# Designing a nanobody against a Cro-like phage repressor

Our target was a Cro-like phage repressor, or possibly one domain of it: MDSNKLKGKIVEKCYTQKILAKELGITPQALNSKINKRTQFTLDEVVKLTSILEIENPIEIFFTTCVPNKQREKKLN

The starting nanobody, numbered sequentially along its chain: QVQLVETGGGLVQAGGSLRLSCAASGNSFSNYLMGWYRQAPGKQRELVAAIFIPELISYADSVQGRFTISRDNAKNAVYLQMNSLTPEDTAVYFCNAERVEGLRIIEAENYWGQGTQVTVSS

Every structure here was computed, and every effect on binding was predicted rather than measured in an experiment.

## 1. I53V and L56R

We began in the nanobody's CDR2, where I53 grazed the target's L43 and V47, and L56 nestled against the target's V46, V47, T50, P58 and F63. With both mutations, the modelled interface deteriorated sharply. No reliable binding pose emerged, and the baseline stood. Burying a charged arginine in that greasy patch was probably costly, though I53V may have contributed.

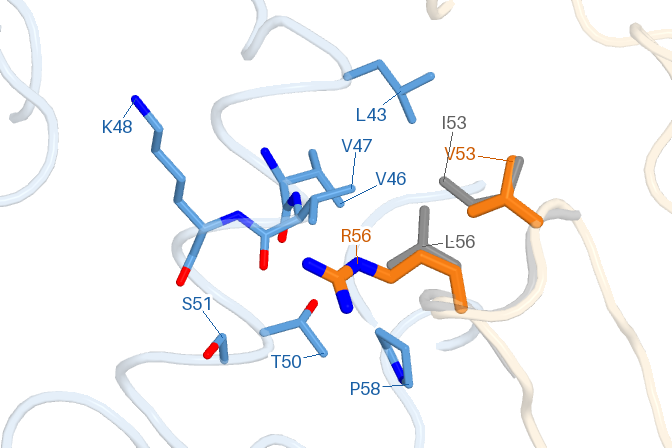
L56R and I53V on the earlier pose, near target V46, V47 and T50, with old side chains gray, new ones orange and target residues blue. Only one of the repeated predictions is pictured each time, with dashes for its possible hydrogen bonds; the text follows the consensus of the predictions, so the two can differ.

## 2. L56F and S58Q

This mutant enlarged that same leucine and replaced CDR2's S58, which touched target N57 and I59 and hydrogen-bonded to the I59 backbone. A large deterioration followed. The model could not place the nanobody with confidence, perhaps because one or both larger side chains lacked room.

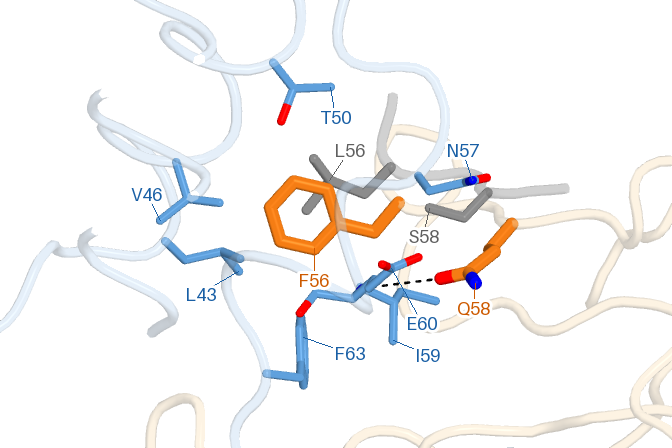
L56F and S58Q near target V46, N57, I59 and F63.

## 3. N110Q

Over in CDR3, N110 only brushed the target's R72. Lengthening it left the modelled interface essentially unchanged, so we kept the baseline. Glutamine found no consistent partner, suggesting the original contact mattered little.

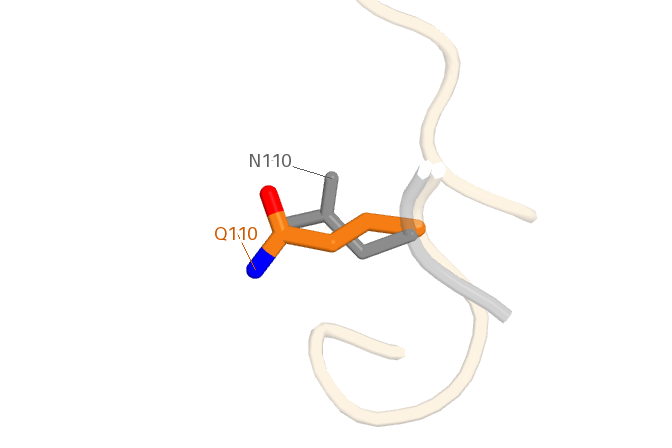
N110Q on the mutant's pose, with no target residue close enough to draw.

## 4. I53L and L56I

Here two CDR2 residues became their isomers: I53, at the edge of the target's hydrophobic patch, and L56, at its centre. The modelled interface deteriorated. L53 now leaned on target L43, while I56 gained target I59 but gave up V46 and T50. The nanobody's I105 also lost target T64. Branching nearer the backbone may have shortened the reach of position 56, but the mutations were not separated.

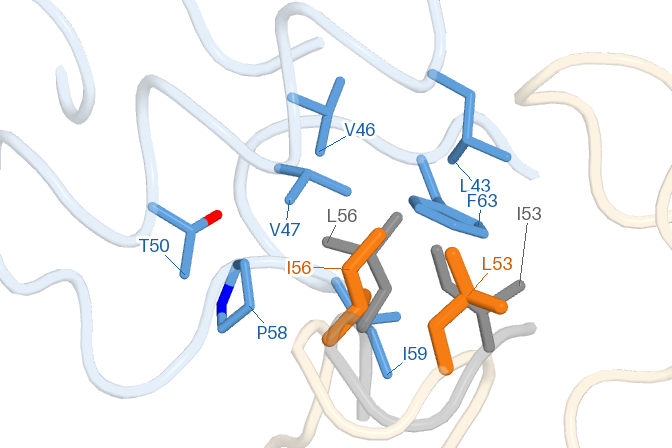
L56I and I53L beside target L43, V47, P58 and F63.

## 5. S58D

Next, aspartate replaced the nanobody serine that bonded to the target's I59 backbone. The modelled interface improved, and this mutant became the baseline. D58 kept that bond and added one to the backbone of target E60, although nanobody I105 lost target T64.

Why might an acid suit this spot? Target I59 and E60 sit at the start of a helix, where exposed backbone NH groups welcome a negative charge. Aspartate plausibly capped that helix.

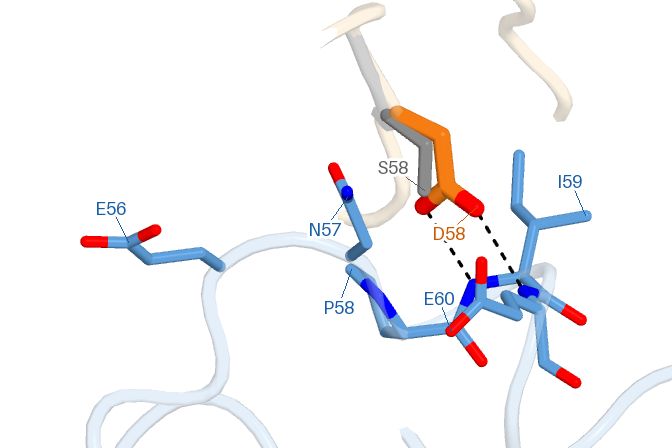
S58D on the mutant's pose, beside target N57, I59 and E60.

## 6. I51Q

CDR2's I51 made only glancing contact with target I59. Glutamine brought no appreciable change to the modelled interface and was not carried forward. Its contact was equally faint, so this side chain probably contributed little. Nanobody D58 now lay near the like charge of target E60, without apparent cost.

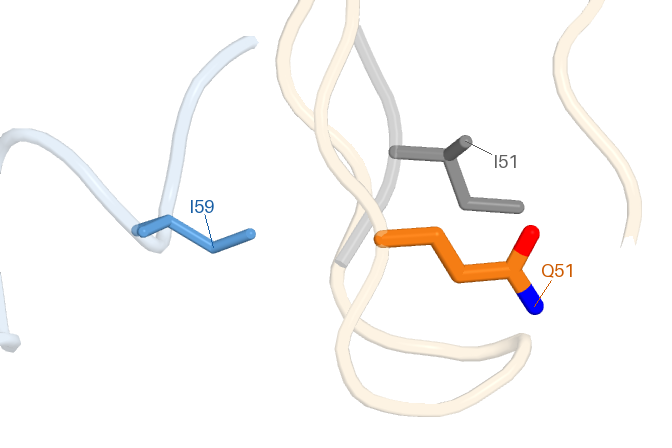
I51Q beside target I59.

## 7. I106T

I106, in CDR3, had no lasting contact with the target. With threonine there, the modelled interface held level and the baseline stayed. The new residue was just as detached, which likely explains the indifference.

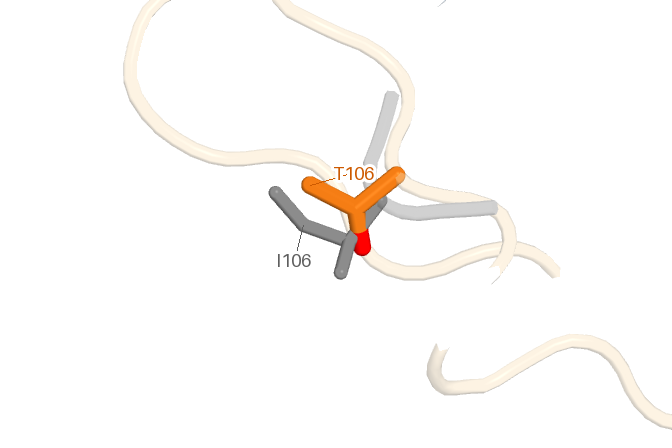
I106T on the mutant's pose, with no target residue within drawing range.

## 8. L56F

We returned to the nanobody leucine lodged against target V46, V47, T50, P58 and F63, now changing it alone. The modelled interface deteriorated severely. Phenylalanine reached target L43 and I59 but lost T50. Notice that it still touched plenty of hydrophobic surface: the site apparently required leucine's shape as well as its greasiness.

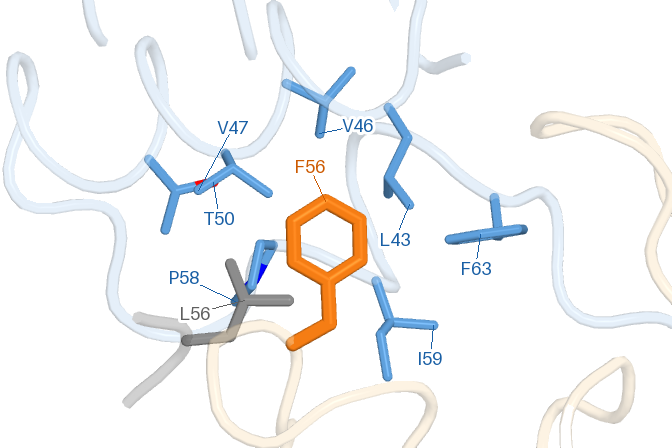
L56F among target L43, V46, V47, I59 and F63.

## 9. D58N and E107D

The nanobody's D58 bonded to the backbone of target I59 and E60, while CDR3's E107 skimmed target V67. Together, these mutations made the modelled interface deteriorate. N58 lost the E60 bond, and D107 formed salt bridges with target R72 and K75. A weaker, neutral helix cap may have outweighed those new charge pairs, though neither mutation was tested alone.

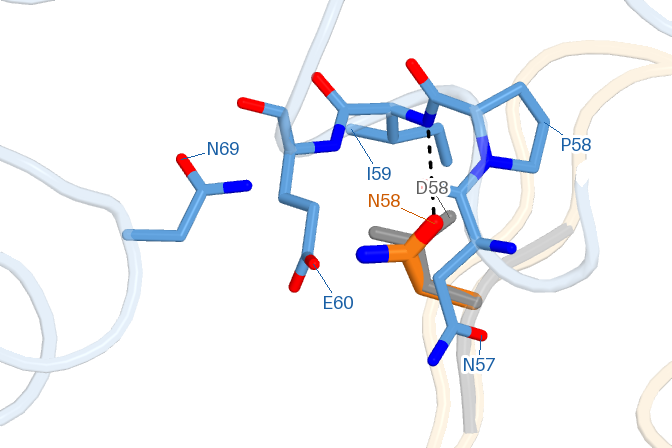
D58N on the mutant's pose, near target N57, I59 and E60.

## 10. F52G

The ring of CDR2's F52 rested against target L43 and F63. Removing it caused a steep deterioration, with no trustworthy pose remaining. Glycine presumably left a hydrophobic gap and may also have loosened the loop.

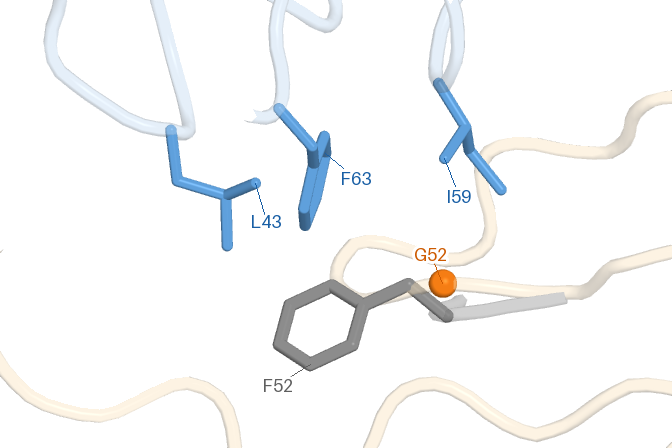
F52G on the earlier pose, near target L43, I59 and F63.

## 11. R104W

CDR3's R104 lightly touched target T64, P68 and R72. For tryptophan, the modelled interface came out about the same, and the baseline remained. The ring lay against target T64 and C66, and nanobody I105 gained a backbone hydrogen bond to C66. These added contacts brought no clear predicted benefit.

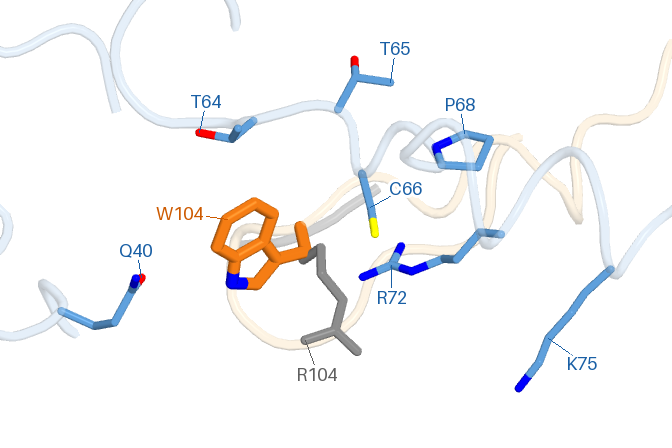
R104W near target T64, C66, P68 and R72.

## 12. L103I and I105V

In CDR3, L103 contacted target F41, V46 and F63, and I105 contacted F63; both also made backbone hydrogen bonds with target T64. This pair of mutations improved the modelled interface and gave us a new baseline. I103 added target L43 and V105 retained F63, while both T64 bonds disappeared. A snugger hydrophobic fit may explain the gain, but we cannot credit either mutation individually.

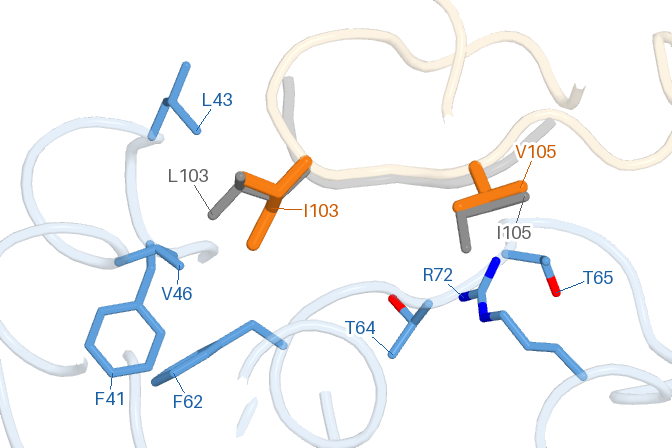
L103I and I105V on the mutant's pose, near target F41, L43, V46 and T64.

## 13. L33Y

Turning to CDR1, L33 sat against target I59. On substituting tyrosine, the modelled interface deteriorated markedly. Y33 met target F63 instead, and nanobody I53 lost its contact with target L43. The bulkier ring probably disturbed the neighbouring packing.

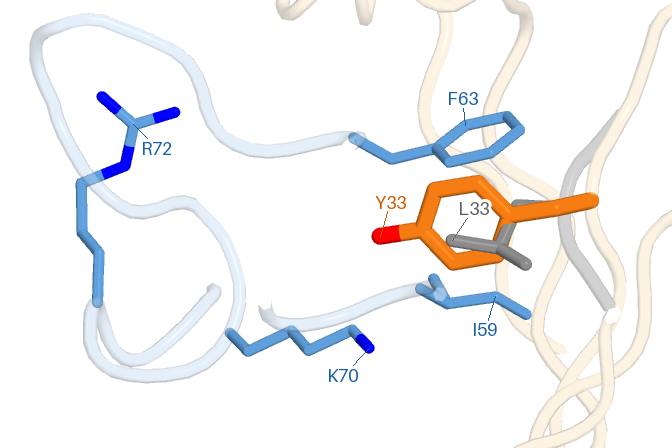
L33Y near target I59 and F63.

## 14. D58S and V105D

This mutant restored serine at the nanobody position bonded to target I59 and E60, and put an acid in place of V105, which touched target F63. The deterioration was large. The pose shifted, and S58 bonded to the target's N57 and I59 backbone but not E60. D105 left F63 for hydrogen bonds with target M1 and T64, and nanobody I103 lost target L43. Weaker capping and lost hydrophobic contact could both have contributed.

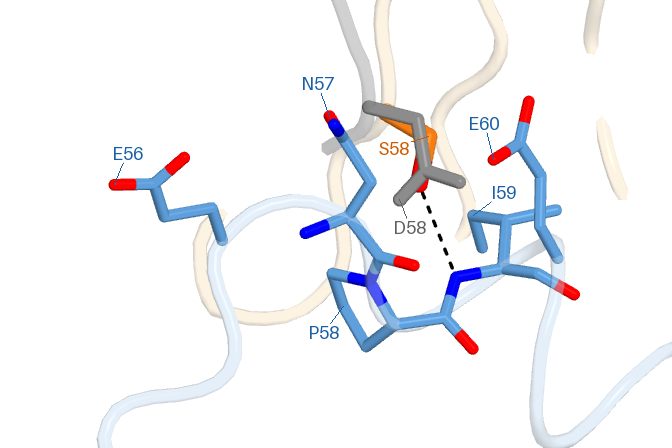
D58S beside target N57, I59 and E60.

## 15. I57E and E98F

CDR2's I57 just skirted target residues E56 through I59, whereas CDR3's E98 formed a salt bridge with target R72. Changing both, we saw the modelled interface deteriorate. The pose moved, E57 remained peripheral, and F98 found no stable partner. Losing the salt bridge seems the likelier cause, although the extra acid may have mattered too.

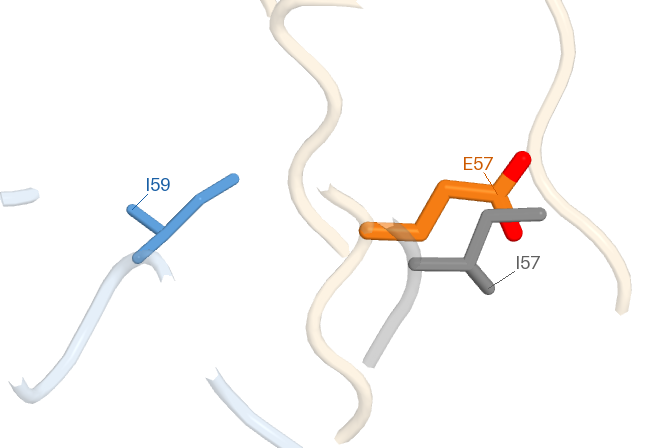
I57E near target I59.

## 16. D58T

Threonine then replaced the nanobody aspartate bonded to the target's I59 and E60 backbone. The modelled interface deteriorated substantially. In a shifted pose, T58 still touched E60 but bonded only to I59, and nanobody A50 came against target I59. A neutral, branched side chain probably made a poorer cap.

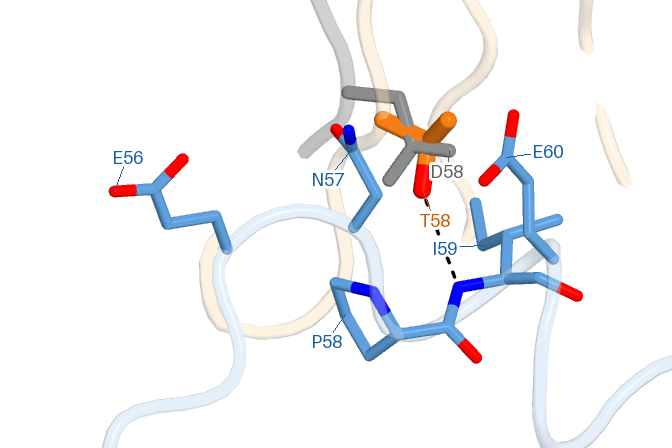
D58T beside target N57, I59 and E60.

## 17. D58E and R104W

This mutant lengthened the nanobody's capping acid and replaced R104, now only grazing target Q40. Again the modelled interface deteriorated greatly. E58 kept both backbone bonds but lay near the charge of target E60, and nanobody Y59 lost its backbone bond to target N57. W104 touched target Q40 and C66. Since R104W had been neutral on an earlier baseline, glutamate's extra length is the likelier cause.

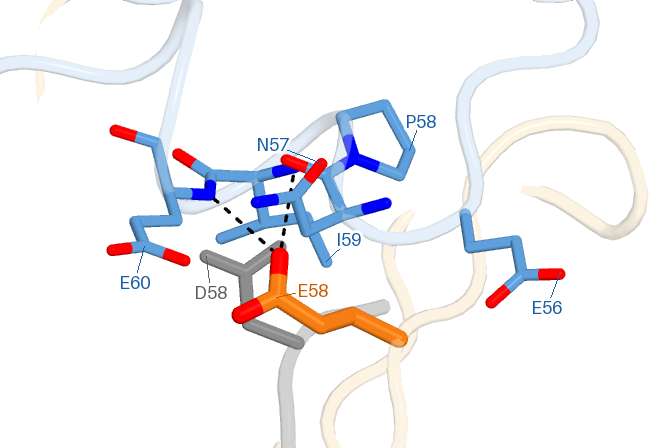
D58E beside target N57, I59 and E60.

## What this target wants

The best design was mutant 12, carrying S58D, L103I and I105V, and its modelled interface was greatly improved over the start.

Its sequence: QVQLVETGGGLVQAGGSLRLSCAASGNSFSNYLMGWYRQAPGKQRELVAAIFIPELIDYADSVQGRFTISRDNAKNAVYLQMNSLTPEDTAVYFCNAERVEGIRVIEAENYWGQGTQVTVSS

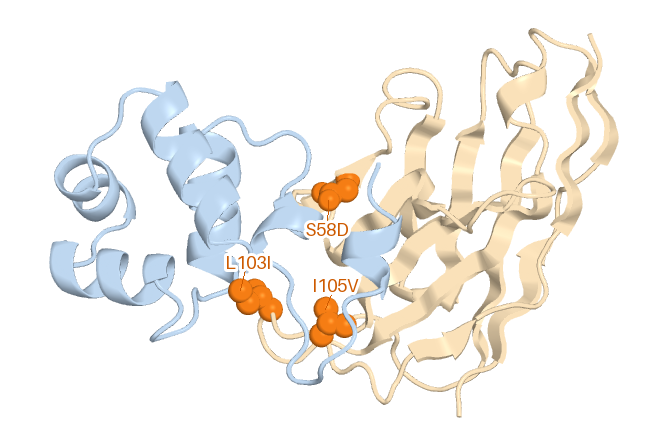
The final complex, with the target pale blue, the nanobody pale orange and the mutated side chains as orange spheres.

The predictions favor closely fitted hydrophobic side chains over the target's F41, L43, V46, V47, I59 and F63. On the nanobody, that meant leucine at 33 and 56, phenylalanine at 52, and isoleucine at 103 paired with valine at 105, with V100 also contacting target F63.

They also favor aspartate at nanobody position 58, short and charged, facing the backbone of target I59 and E60. Nanobody Y59's backbone bond to target N57 and E98's salt bridge to target R72 look worth preserving, though neither was tested in isolation.

The predictions argue against aromatic rings at nanobody positions 33 and 56, glycine at 52 and, less certainly, charges at 56 or 105. Positions 51, 104, 106 and 110 each tolerated the substitution tried. Throughout, extra contacts alone did not guarantee stronger predicted binding.